Mutating a minibinder against a tRNA ligase domain

The target was a His/Gly/Thr/Pro-type tRNA ligase C-terminal domain-containing protein from Actinomycetes.

Target sequence: MSIGLTRIFAKLLAEGLLEARAKCPSDVLVVIPRADRRNEAETTAARLRGRGMNVELYHQADKVAKQVRYASRKGIPFVWFPPFEEGAAHEVKNLATGEQTASDPTTWIPAPR

Starting minibinder: MYAYLIDLQSGIIIEREVDSSLSEEELKKELVRIGREALKEIGITNGEPTLYEVDEDDPGDPLVPYWLAAYDKNAKYPEYNIDHDFDIILN

Here is the predicted structure of the unmutated complex.
């Protein structure tokens, strides 16, 4: 059985996926966990952009895991979680460290990677 | 065949041999089992893995048929508490 070409291709593909993510210019991905939270997510993204950050807003409400995976694949270093429901806190996740903390979109400063 | 679990946070690639004669349902169960072992290998013990198929609306590489996310199911908002994720390619 030849394992060389097929396994080498799969490893090269996996390594290529990892290398591509390092080139994304966005600083923060803002997620949309449900359609009824879209306006809050839009407001959050606008606030962060107004503070000079390169912010991507996810294009639709979807499973949050899918959105975090998108950020991971693109090499976006931070994921912003707008309030899951009215009155809840904003949270931000540093994808390099896995640390996730409550944060204020008017004052938060991205930590160095 | 081989499953390559690509840790999107660390860049580690975990390689496991998989029986190529498995049915689709058996394969999915095997990938969850392998994913759980991979999580333990990198020190993630609190997350529960869920396997996802990449569908037509999923922005991803067409050669990545599955991905896996580990959730902290006990968090106040589990949807916001994804401890880890892998892309999975088969070859």

All structures and binding changes described here are computational predictions, not experimental observations.

The first mutant, D7V in the binder's first strand, was a far poorer predicted binder than the starting design. The aspartate had only grazed target L18, yet with valine the binder could not be placed reliably on the target. So slight a contact does not explain the drop, though the position may prefer a polar side chain.

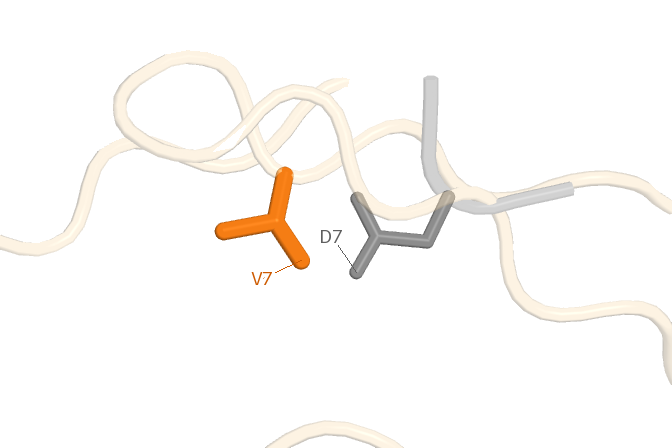
D7V laid onto the earlier pose, with the old side chain gray and the new one orange; target residues, blue in these close-ups, are too distant to be drawn here. The close-ups each come from a single predicted structure, whose polar contacts are dashed; some don't hold up in repeat predictions, and the text doesn't count them.

With E79A, in a binder loop, predicted affinity fell below that of the start. The glutamate had rested against target F84, and the alanine mutant had no well-defined binding position. Losing that packing, the polar group, or both may have contributed.

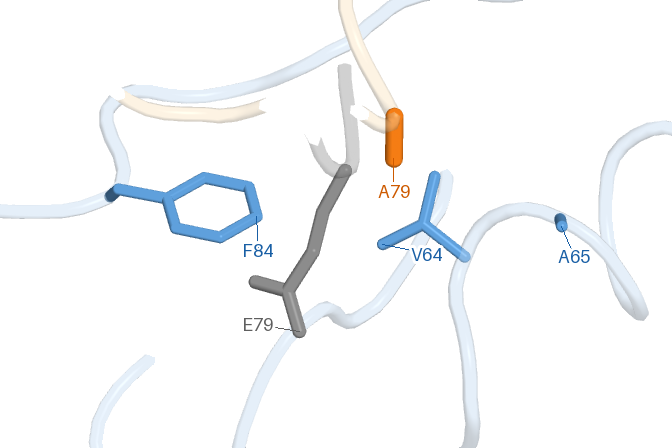
E79A with target V64, A65 and F84.

Q9R, in the loop after the first strand, was far superior by the score and became the best design so far. Glutamine had only brushed target R21 and L95, whereas arginine packed against L95 and hydrogen-bonded to target S72. Binder D85 also gained a hydrogen bond to that serine. Arginine's longer chain and hydrogen-donating tip probably let the loop engage a surface that glutamine scarcely reached.

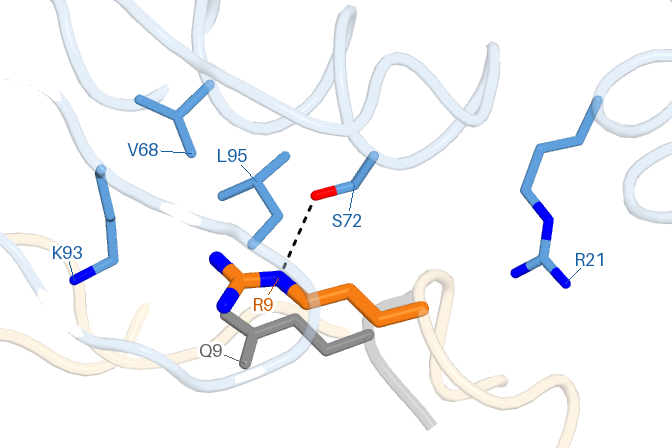
Q9R with target R21, V68, S72, K93 and L95.

Adding S10A to the Q9R design left predicted affinity about level, and the mutation was not kept. This loop serine had lightly touched target R21, while alanine had no lasting contact. The binder shifted, with its Y4 and I6 trading target R7, A10 and A14 for I8 and L12, so gains and losses may have balanced.

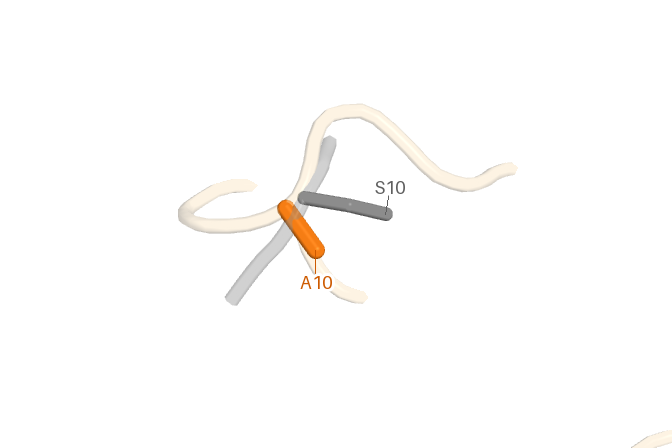
S10A, with the old binder laid onto the new pose and no target residue near enough to draw.

The loop mutation D55A was strongly disfavored by the calculation relative to the Q9R design. Aspartate had formed a salt bridge with target K66, and alanine, short and uncharged, held on to nothing. The lost charge pair is the likely cause, although binder L8, L63 and Y80 also gave up some packing.

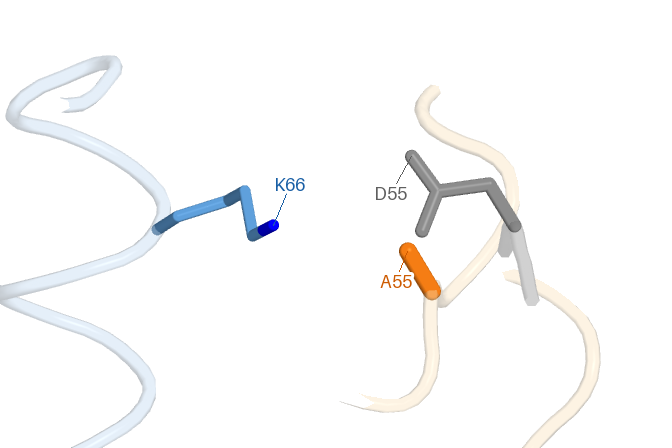
D55A with target K66.

D83Q, in the fifth strand, gave a better predicted binder and joined Q9R in the best design so far. Aspartate had been at the edge of contact with target K93, and glutamine had no steady partner. Elsewhere, binder L8 gained packing against target L17, while binder D85 lost its hydrogen bond to target S72. These contacts do not clearly explain the improvement.

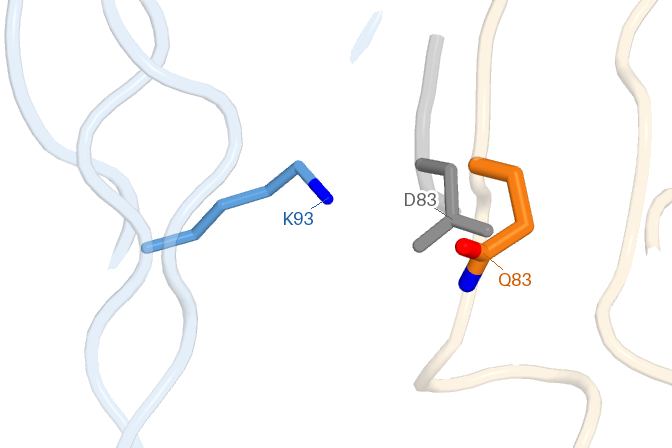
D83Q with target K93.

The loop mutant Y77N scored about the same as the Q9R+D83Q design and was set aside. Tyrosine had lain against target F84, E85 and A88 and hydrogen-bonded to E85. Asparagine kept only the F84 contact, suggesting that the ring mattered less than its broad footprint implied.

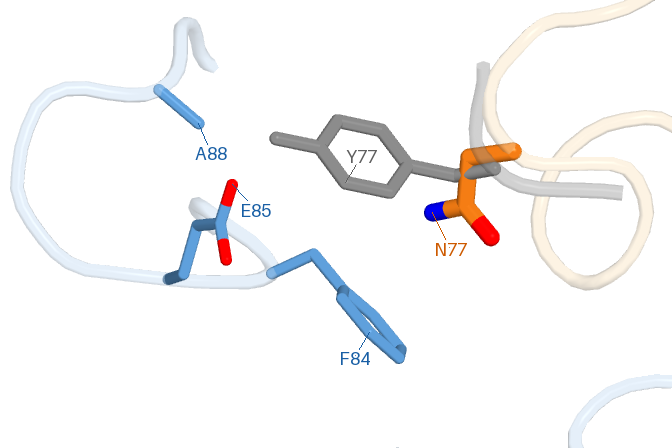
Y77N with target F84, E85 and A88.

With D85I, in the fifth strand, predicted affinity rose, making Q9R+D83Q+D85I the best design so far. The aspartate had by then only skimmed target R69 and S72, whereas isoleucine packed against target V68 and R69. A branched hydrocarbon plausibly suits valine and the nonpolar stem of arginine better than a loosely paired acid does. Binder R9 also gained contacts with target A96 and T97.

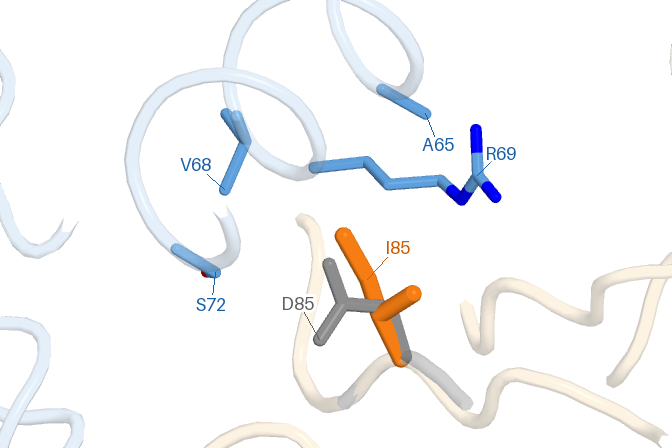
D85I with target A65, V68, R69 and S72.

Y80N, in a binder loop, was far inferior by the score to that triple mutant. Tyrosine had nestled among target V31, P33, V64, F81, P82 and F84, hydrogen-bonding to the backbone of P82 and, through its own backbone, to target Q100. Asparagine made only glancing contacts, and the binder moved. This hydrophobic patch appears to need a large side chain to cover it.

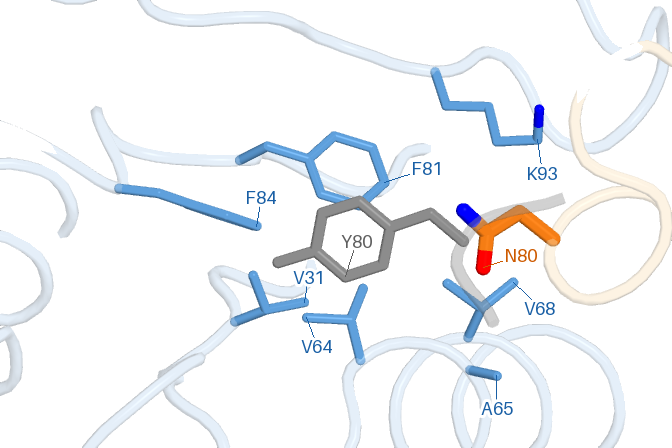
Y80N with target residues including V31, V64, F81 and F84.

D7E, in the first strand, made little difference to predicted affinity and was not carried forward. Both acids merely grazed target L17. Set beside D7V, this suggests that charge or polarity matters here more than length, perhaps for the binder's own structure.

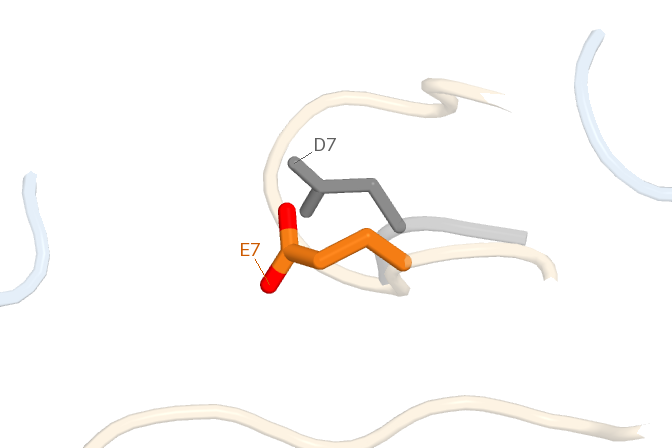
D7E, with no target residue near enough to draw.

W67F, in the fourth strand, was roughly tied with the triple mutant by the score, so tryptophan stayed. Phenylalanine covered target A65, K66 and R69 just as tryptophan had. The smaller aromatic side chain was apparently enough for this face of the target helix.

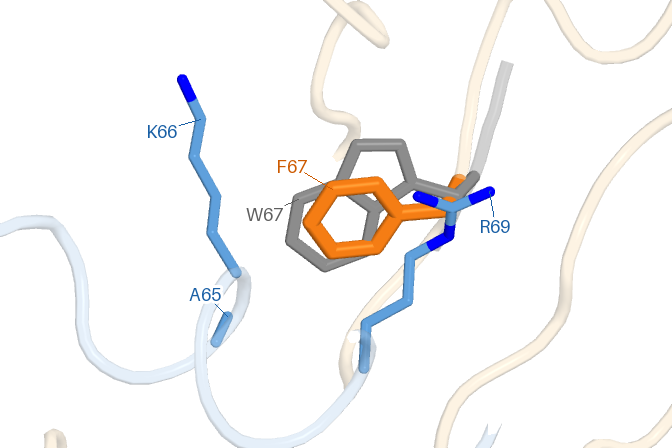
W67F with target A65, K66 and R69.

With the loop mutation D58A, predicted affinity fell sharply. Aspartate had leaned on target K66 and formed a salt bridge with target R69. Alanine instead met target Y70 in a shifted pose, and binder L8 lost target L17 and S72. The charge pair probably helped hold the wider interface in register.

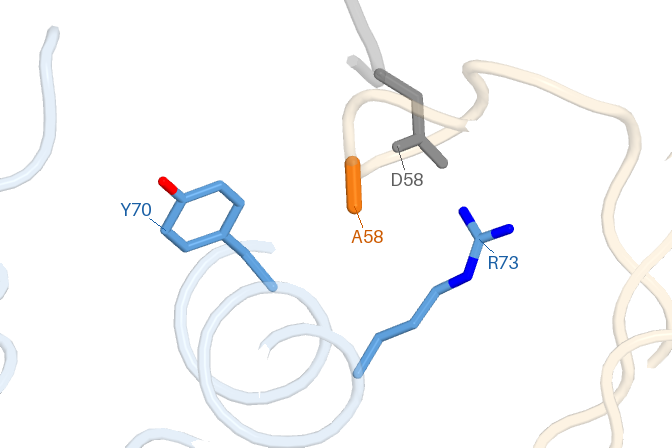
D58A with target Y70 and R73, the old binder laid onto the new pose.

D57S, next door in the same loop, was a much poorer predicted binder than the best design so far. Aspartate had hardly touched target K66, while serine hydrogen-bonded to it and added a backbone hydrogen bond with target H59. Since opposite charges attract without direct contact, the acid may have been worth more than those bonds. Binder Y80 and I89 also lost some packing.

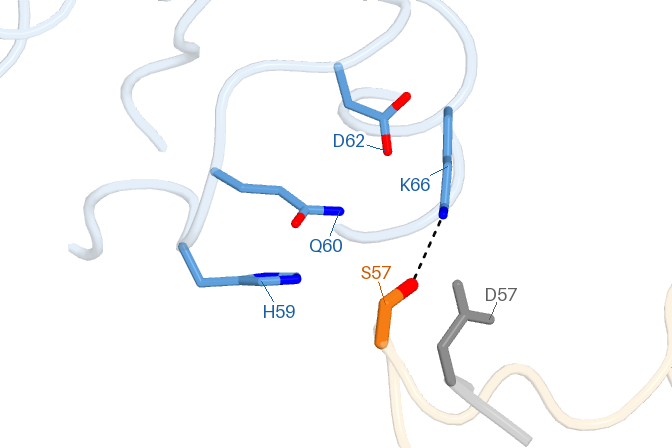
D57S with target H59, Q60, D62 and K66.

D61S, further along that loop, was heavily disfavored by the calculation. Aspartate had sat against target F9, whereas serine only brushed target L13 and L17, and the binder changed position. The aspartate had no salt bridge to the target to lose, so its role may have been to shape the loop or add to its negative charge.

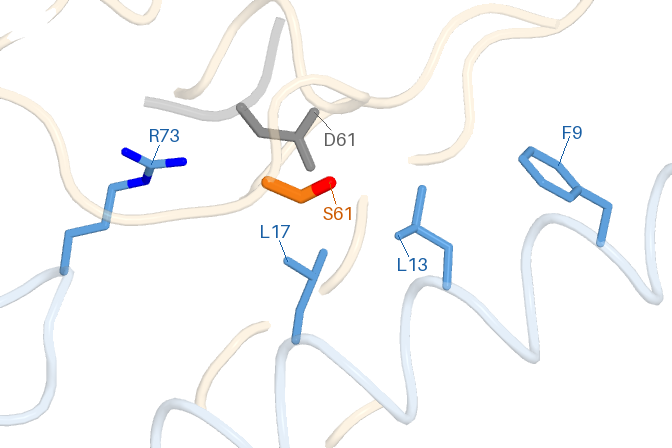
D61S with target F9, L13, L17 and R73.

The loop mutation E79S left predicted affinity essentially unchanged and was not adopted. Glutamate had packed against target V64 and F84, which serine scarcely reached. Neither charge nor close packing therefore seemed essential. The contrast with E79A may reflect a preference for polarity, although alanine was tested on the starting design.

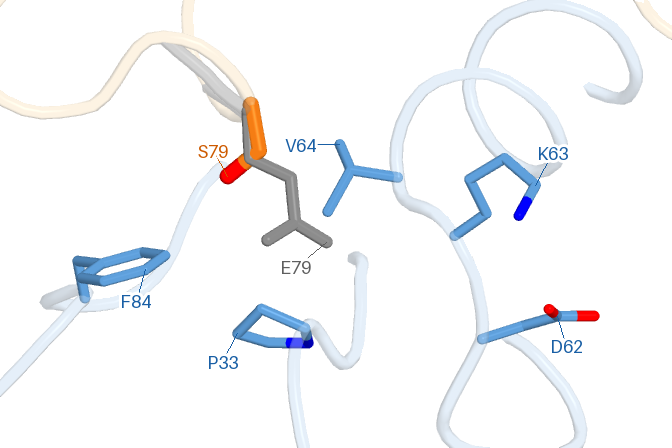
E79S with target P33, D62, K63, V64 and F84.

Y77L, in the same loop, was far inferior by the score to the triple mutant. Where tyrosine had engaged target F84, E85 and A88, leucine left the whole complex without a dependable arrangement. Because asparagine had been tolerated, the trouble may lie in a purely nonpolar side chain more than in losing the ring.

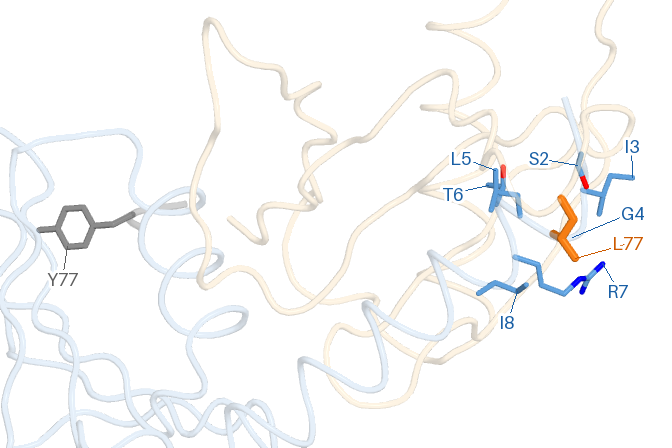
Y77L laid onto the earlier pose, with target residues S2 through I8.

With N91Y, at the binder's C-terminus, predicted affinity fell steeply. Asparagine had rested on target T6, and tyrosine reached target F9 as well. However, the pose changed, separating binder Y4 from target T6 and binder L8 from target L17 and S72. Accommodating the bulky ring probably cost more elsewhere than it gained locally.

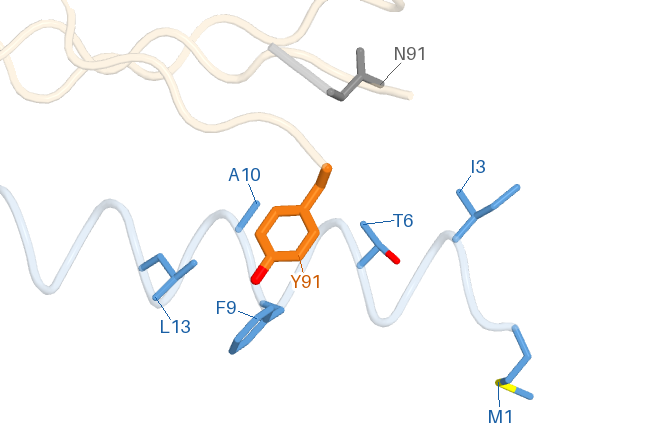
N91Y with target residues including T6, F9, A10 and L13.

The loop mutant Y77E was a poorer predicted binder than the best design so far. Like asparagine, glutamate kept the contact with target F84 and lost those with target E85 and A88. Unlike asparagine, it brought a negative charge near target E85, and repulsion may account for the difference.

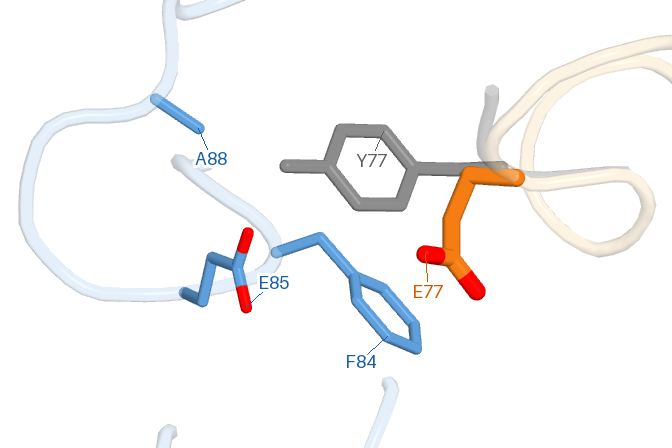
Y77E with target F84, E85 and A88.

The best design overall was Q9R+D83Q+D85I, a far better predicted binder than the start, with a confidently modelled interface.

Final sequence: MYAYLIDLRSGIIIEREVDSSLSEEELKKELVRIGREALKEIGITNGEPTLYEVDEDDPGDPLVPYWLAAYDKNAKYPEYNIQHIFDIILN

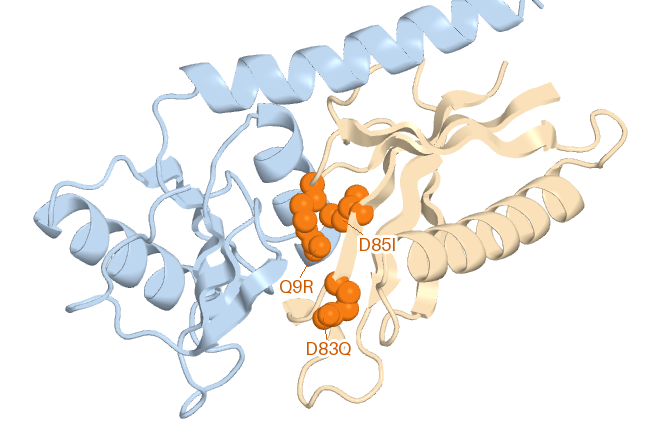
The whole final complex, with the target pale blue, the binder pale orange and the side chains changed by Q9R+D83Q+D85I as orange spheres.

Against this target, the predictions favor a binder that meets the basic helix bearing K66, R69 and R73 with acidic side chains. Binder D55 and D58 formed salt bridges there, as did the untested D87, and nearby D57 and D61 were also preferred over serine. The nonpolar parts of that helix suit hydrophobic partners: isoleucine at binder position 85 and either tryptophan or phenylalanine at 67. The patch around target V64, F81 and F84 appears to want a large aromatic residue such as binder Y80.

The predictions also favor arginine at binder position 9, which in the final model lay against target A96 and T97 and made a backbone hydrogen bond to target R21, despite sitting near the like charge of target K93. Glutamine is preferred to aspartate at binder position 83, for unclear reasons. Elsewhere on the binder, the results point to an acid at 7, a neutral hydrogen-bonding side chain at 77 and a polar one at 79. By the same predictions, the changes to avoid are removing charge from the acidic loop, shrinking Y80, placing purely nonpolar side chains at 7, 77 or 79, and adding a bulky ring at 91.